The starting design is a 65-residue, three-helix minibinder that rests against the surface loops of the PLAT domain of human hydroperoxide isomerase ALOXE3.

Target sequence: AVYRLCVTTGPYLRAGTLDNISVTLVGTCGESPKQRLDRMGRDFAPGSVQKYKVRCTAELGELLLLRVHKERYAFFRKDSWYCSRICVTEPDGSVSHFPCYQWIEGYCTVELRPGTAR

Starting design: SEEEENKRYYSLLRQMISVYNEFMNGKVSDATFKTIDRLLREAREMMAYDYAEDFREFVESQLAQ

This is the structural model for those sequences.
Amino acid sequence: AVYRLCVTTGPYLRAGTLDNISVTLVGTCGESPKQRLDRMGRDFAPGSVQKYKVRCTAELGELLLLRVHKERYAFFRKDSWYCSRICVTEPDGSVSHFPCYQWIEGYCTVELRPGTAR
Amino acid sequence: SEEEENKRYYSLLRQMISVYNEFMNGKVSDATFKTIDRLLREAREMMAYDYAEDFREFVESQLAQ
């Protein structure tokens, strides 16, 4: 099963990140693998909207949480990322919205809950 | 504007990553070293001193091997 992510980074000064960003999708029927979000260095620029795939061996059911993992990459010092939201298109075409609207500071894991954002 | 500053700043950082990958893939050339010198100068012009230091330390660590 393929889940498609659309990650929006805020347009603010230095809102992007060079840290490794990974996600885990948590559903009623299981969790996805921890998937690194990497599009060859075009990731998470301020004001960007970027798309990724998370491949699972089986459908996850109703999505309950989205974990965002922010971890060290290469030689760079940790940074701060303003994530606006992550939208997930499920295999059946339905869309789940995960509002964030916060600075994700340093190395951490943030859990996002589904919202009603359109 | 903040948009223009962001573009310059992240372009600089992405180029540093490109140099990192050249070292990791064994594709370092004379042009790589000219690029390193330019990136360090540009980082200082943008007052990105921490990134300039981290980048220089990385390059030095690779040359010591």

Every structure and outcome here is a computed prediction, not a laboratory measurement.

On binder helix 1, Asn6 and Tyr10 hydrogen-bond to the backbone of the target loop spanning Tyr12 to Gly16. Farther along, binder Leu13, Met16, Ile17 and Tyr20 meet a second target loop, around Phe75 and Phe76. Helix 3 adds Tyr51, Phe55 and Phe58 against those two rings, while its Asp50 and Asp54 pair with target Arg77. Each trial is compared with the baseline, the best design so far.

Problem 1. What does Y10L+I17F+Y51F do to the starting design?

Solution. It is predicted to impair binding severely. Binder Tyr10 loses the hydroxyl available to the backbone of target Arg14 and Gly16, and position 17 grows bulkier beside target Leu18, Tyr73 and Phe76. No reliable pose emerges, so the cause stays uncertain.

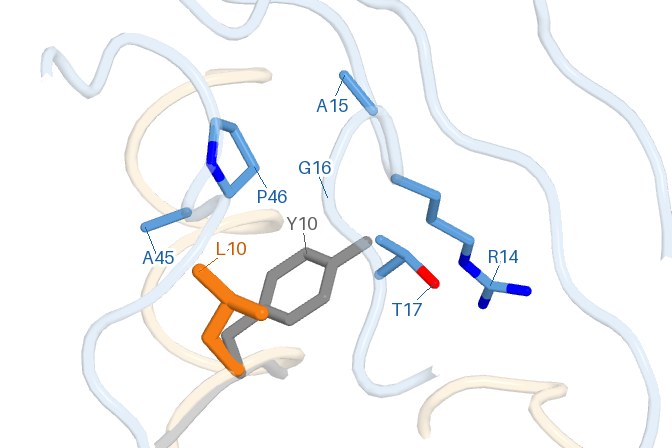
Y10L is shown near target Arg14, Gly16 and Pro46, with the old side chain gray, the new one orange and target residues blue. Here and below, any dashes link polar atoms that lie close in one sampled model; a bond that most other predictions lack is treated as absent in the text.

Problem 2. How does E5M+Y10Q+F55W fare?

Solution. This trial is predicted to impair binding greatly, leaving the binder's placement unresolved. Methionine cannot keep binder Glu5's salt bridge to target Arg14, glutamine lacks binder Tyr10's ring, and tryptophan needs more room beside target Phe75. Any of these could contribute.

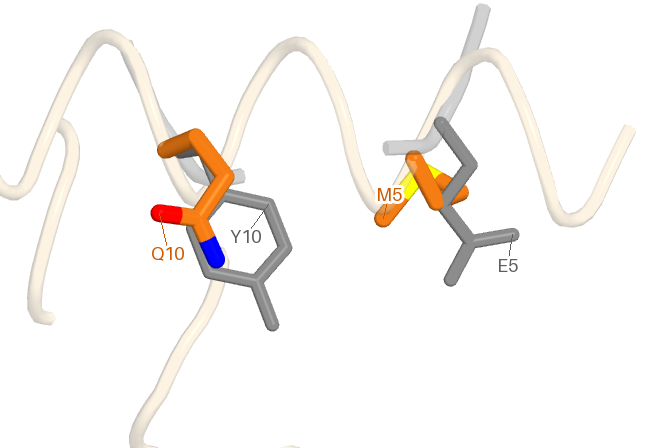
Y10Q and E5M are shown with the old binder overlaid on the new pose and no target residue near enough to draw.

Problem 3. What follows from E2L+Y10S+Y51L?

Solution. Predicted binding is about unchanged, and the baseline stays. The binder shifts: its Ser10 hydrogen-bonds to the backbone of target Arg42, and its Leu51 lies against target Phe75 and Phe76. Binder position 2 leaves target Leu13, and binder Asn6 loses its hydrogen bonds, so the new contacts may simply offset the lost ones.

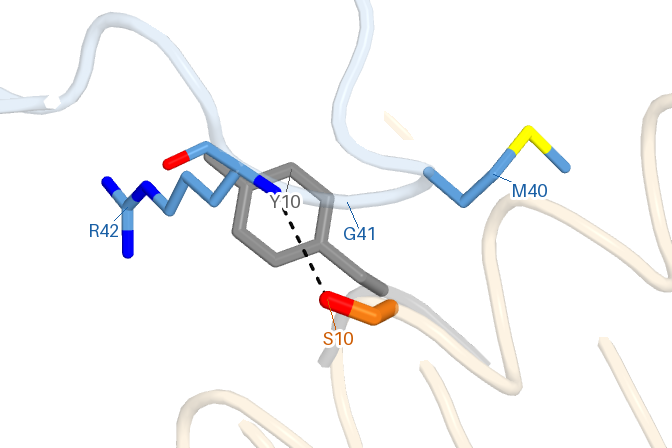
Y10S is shown near target Met40, Gly41 and Arg42, with the old binder overlaid on the new pose.

Problem 4. What is the effect of Y9F+I17V+M47E?

Solution. It is predicted to improve binding greatly and becomes the baseline. Binder Phe9 still lies against target Arg14, suggesting that the hydroxyl is dispensable. The smaller Val17 keeps target Tyr73 and Phe76 but releases Leu18, while Glu47, in a binder loop, only grazes target Arg14. Binder Asp50 moves from target Arg77 to Lys78, and binder Tyr51 gains a hydrogen bond to target Asp79. No single substitution can take the credit.

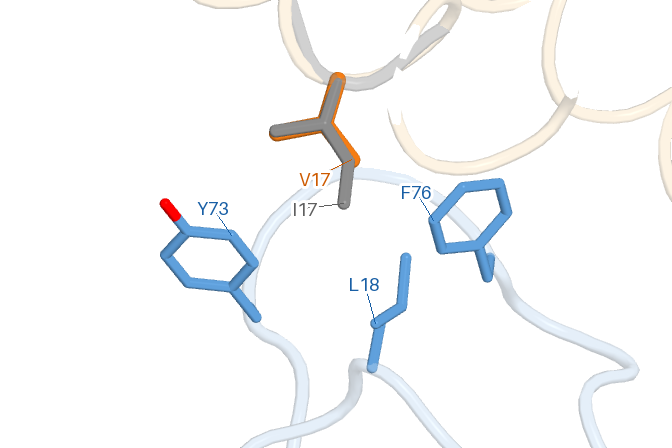
I17V is shown near target Leu18, Tyr73 and Phe76, with the old binder overlaid on the new pose.

Problem 5. How does S18A+R41A compare with this baseline?

Solution. Binding is predicted to hold steady, and neither substitution is kept. These positions, on binder helices 1 and 2, have no lasting target contact before or after, which probably explains their tolerance of alanine.

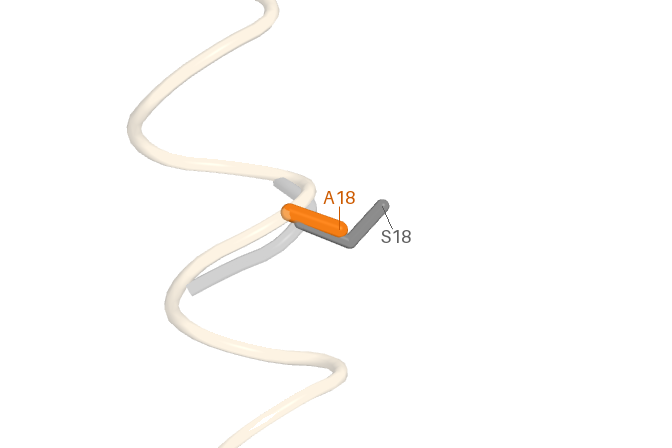
S18A is shown with no target residue near enough to draw.

Problem 6. What happens with F9K+Y20V?

Solution. The pair is predicted to impair binding sharply, and no dependable pose remains. Lysine puts a positive charge where binder Phe9 meets the positive target Arg14, which may cause repulsion. Valine also removes the ring that covers target Ala74 and Phe75.

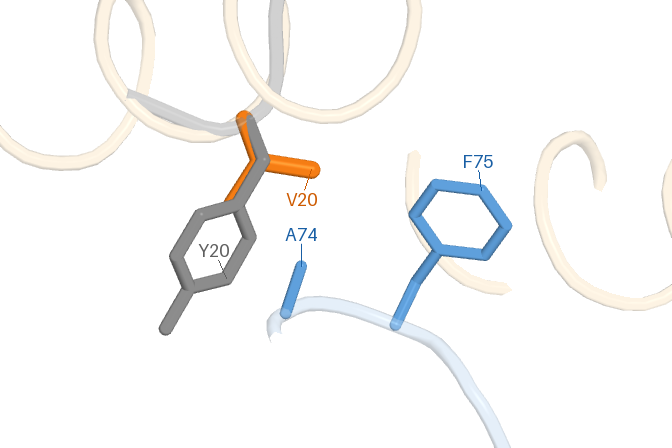
Y20V is shown near target Ala74 and Phe75, with the old binder overlaid on the new pose.

Problem 7. What does Y10W+A48F do?

Solution. It is predicted to impair binding greatly. Binder Trp10 spreads onto target Thr17, Leu18 and Phe44 but lacks tyrosine's hydrogen bonds to target Arg14 and Gly16. In the binder loop, Phe48 settles against target Arg14, which loses its hydrogen bond to binder Met46's backbone. Extra packing apparently fails to replace these polar contacts.

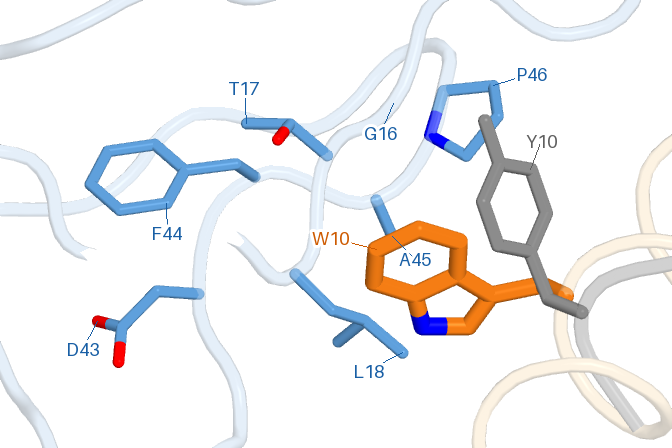
Y10W is shown with target Gly16, Thr17, Leu18 and Asp43 through Pro46.

Problem 8. How does the design respond to Y10I+M16I+F58W?

Solution. These substitutions are predicted to impair binding severely. Isoleucine cannot reproduce binder Tyr10's hydrogen bonds, and the other two changes reshape the surface facing target Phe75. Without a trustworthy pose, the new contacts are unknown.

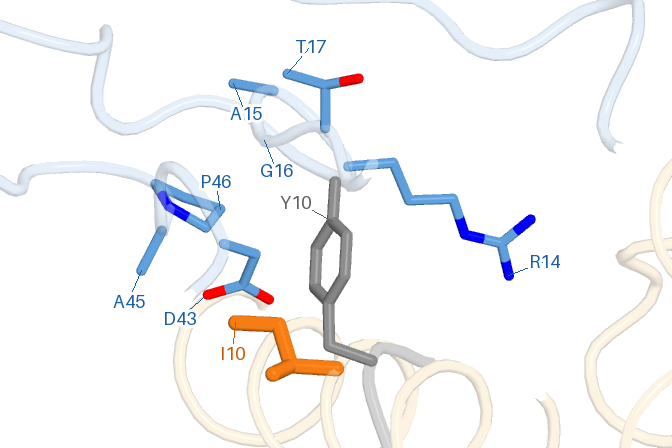
Y10I is shown with target Arg14 through Thr17, Asp43, Ala45 and Pro46.

Problem 9. What comes of K7A+R41A?

Solution. Predicted binding stays level, so the baseline stands. Neither binder Lys7 on helix 1 nor Arg41 on helix 2 steadily engages the target, and nor do the alanines replacing them.

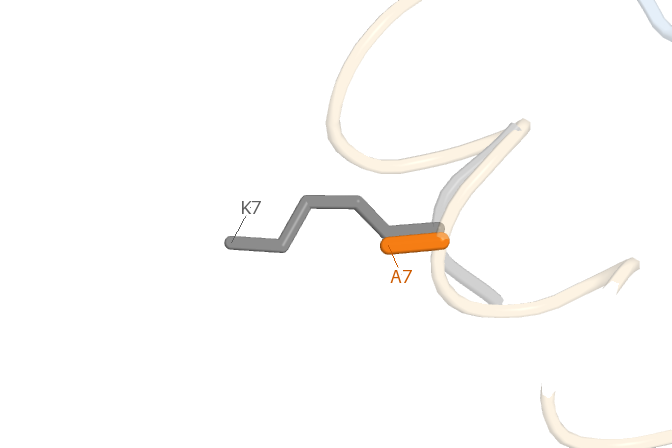
K7A is shown with no target residue in drawing range.

Problem 10. What is expected of Y20R+K34A?

Solution. It is predicted to impair binding strongly. Binder Arg20 still touches target Ala74 and Phe75, but its charge may suit that nonpolar patch poorly. Binder Tyr51 also loses its hold on target Asp79. Position 34, on helix 2, makes no steady contact, so Y20R is the likelier cause.

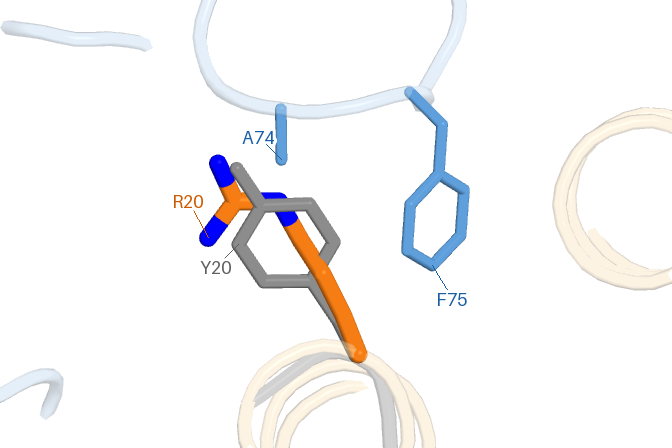
Y20R is shown near target Ala74 and Phe75, with the old binder overlaid on the new pose.

Problem 11. How does E2I+A31G fare?

Solution. It is predicted to improve binding, and both substitutions join the baseline. Like the glutamate before it, binder Ile2 brushes target Pro11 and Leu13, now adding Tyr12. A nonpolar side chain may suit these neighbors better, but Gly31 on binder helix 2 makes no steady contact, and such faint changes do not clearly explain the gain.

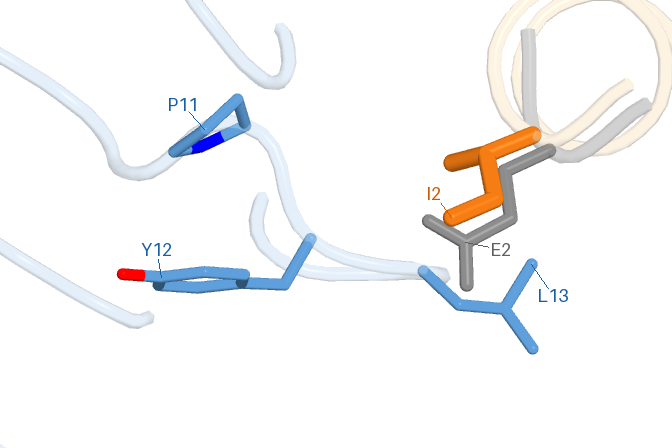
E2I is shown with target Pro11, Tyr12 and Leu13.

Problem 12. What follows from N21M+D54F?

Solution. The pair is predicted to impair binding greatly. On binder helix 3, Phe54 touches target Arg77 and Lys78 but cannot hydrogen-bond to their backbone as aspartate does, a plausible cost. Binder Tyr51 also lets go of target Asp79, and binder position 21 loses its light touch on target Tyr73.

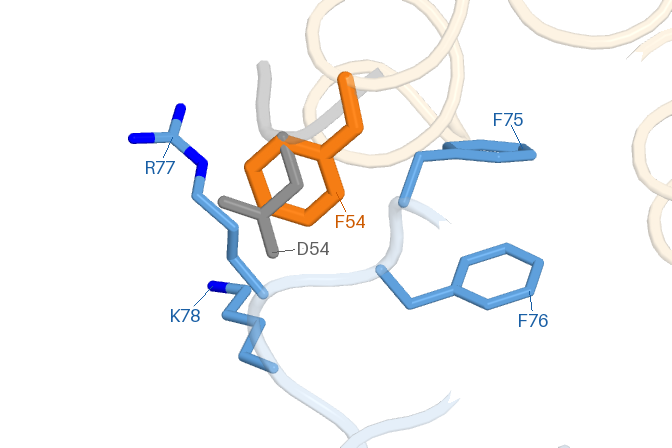
D54F is shown with target Phe75 through Lys78.

Problem 13. What is the effect of N6W+M16W?

Solution. It is predicted to impair binding severely, with no convincing placement of the binder. The small amide of binder Asn6 bonds to the backbone of target Tyr12 and Arg14, a fit tryptophan probably cannot copy. The second tryptophan may crowd target Phe76.

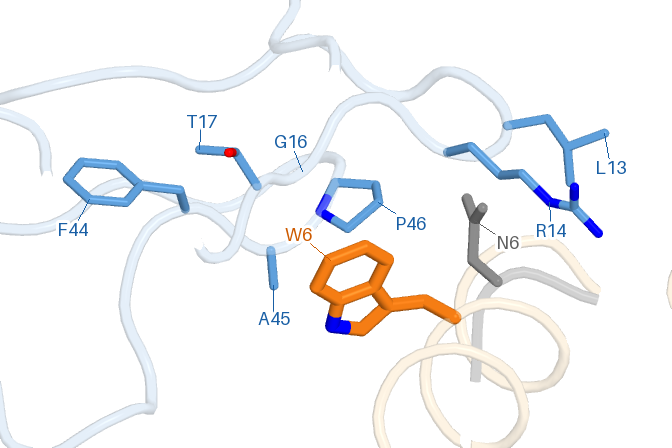
N6W is shown with nearby target residues, including Leu13, Arg14 and Pro46.

Problem 14. What happens with K7A+Y20G+Y51K?

Solution. This trial is predicted to impair binding sharply. Binder Lys51 still reaches target Phe76 but, despite its complementary charge, loses tyrosine's packing and hydrogen bond with target Asp79. Binder Gly20 barely reaches target Phe75. This trial alone cannot separate the two losses.

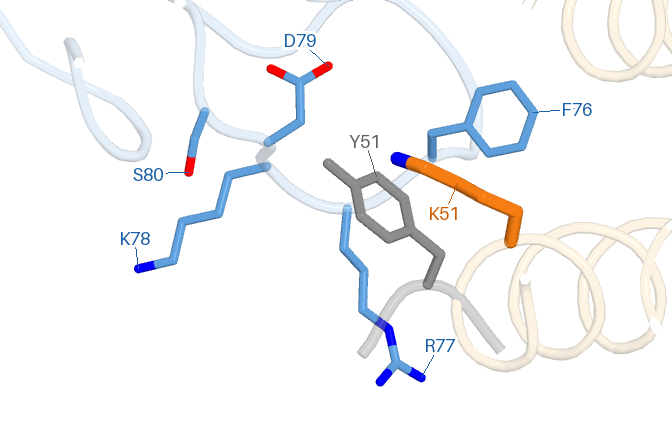
Y51K is shown with target Phe76 through Ser80.

Problem 15. What does V17D+D54E do?

Solution. It is predicted to impair binding greatly. Binder Asp17 gains a hydrogen bond to target Tyr73, but placing a charge against that ring and target Phe76 is probably costly. The longer binder Glu54 keeps the bond to target Arg77's backbone and loses the one to Lys78.

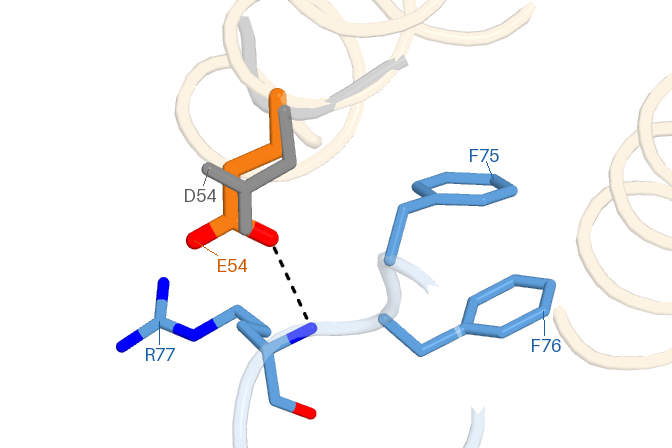
D54E is shown near target Phe75, Phe76 and Arg77, with the old binder overlaid on the new pose.

Problem 16. How does K7A+Y20G compare with the baseline?

Solution. It is predicted to improve binding and is carried forward. Binder Gly20 gives up most of tyrosine's contact with target Ala74 and Phe75, while binder Met16 gains contact with Phe75, perhaps using the freed space. K7A's share is not isolated. Trial 14 differs only by Y51K, so that substitution accounts for the large predicted loss there.

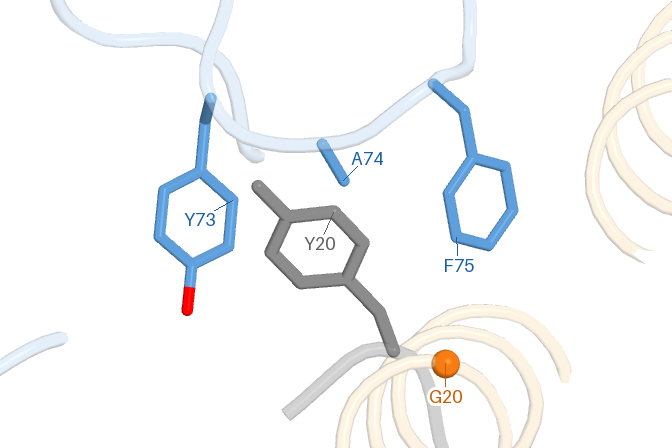
Y20G is shown with target Tyr73, Ala74 and Phe75.

Problem 17. What comes of N6E+M16A+D54E?

Solution. Together they are predicted to impair binding strongly. Binder Glu6 gains a salt bridge to target Arg14 but loses the bond to target Tyr12's backbone. Binder Ala16 no longer reaches target Phe75, and binder Glu54 again misses target Lys78's backbone. Side-chain length may matter more here than an added charge pair.

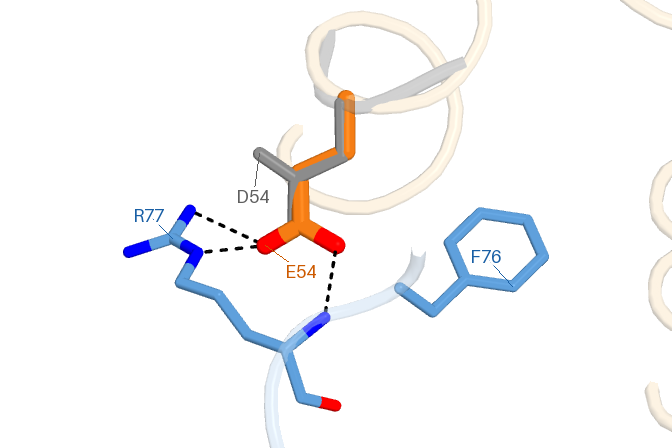
D54E is shown near target Phe76 and Arg77, with the old binder overlaid on the new pose.

The best design comes from trial 16. It carries E2I+K7A+Y9F+I17V+Y20G+A31G+M47E, a combination predicted to improve binding greatly over the start, with a confidently modelled interface.

Final design: SIEEENARFYSLLRQMVSVGNEFMNGKVSDGTFKTIDRLLREAREMEAYDYAEDFREFVESQLAQ

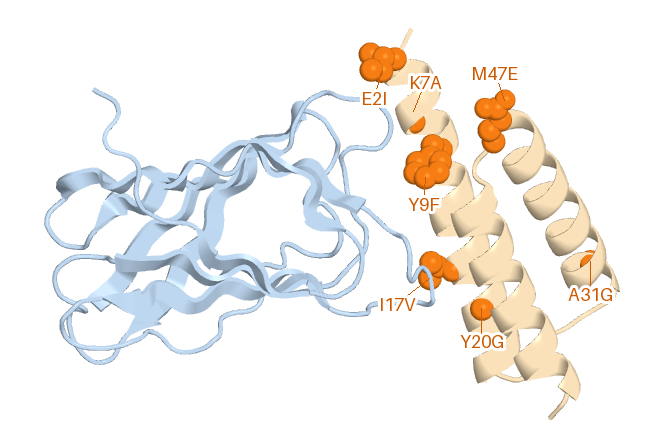
The final complex is shown with the target pale blue, the binder pale orange and side chains that differ from the start as orange spheres.

The predictions favor a binder that hydrogen-bonds to the backbone of both target loops and covers their nonpolar side chains. At the first loop, that means binder Asn6 and Tyr10, with a ring at position 9 against target Arg14. At the second, it means a short Asp54 for the backbone of target Arg77 and Lys78, and Tyr51 for target Phe76 and Asp79. Hydrophobic binder Leu13, Met16, Val17, Phe55 and Phe58 surround target Phe75 and Phe76, while binder position 20 can be as small as glycine.

The predictions disfavor lysine at binder position 51. With less certainty, because the substitutions come in groups, they also disfavor charges at positions 9, 17 and 20 and larger side chains at 6 and 54. Replacing Tyr10 is tolerated only in the serine variant with a shifted pose, so keeping it is the safer expectation.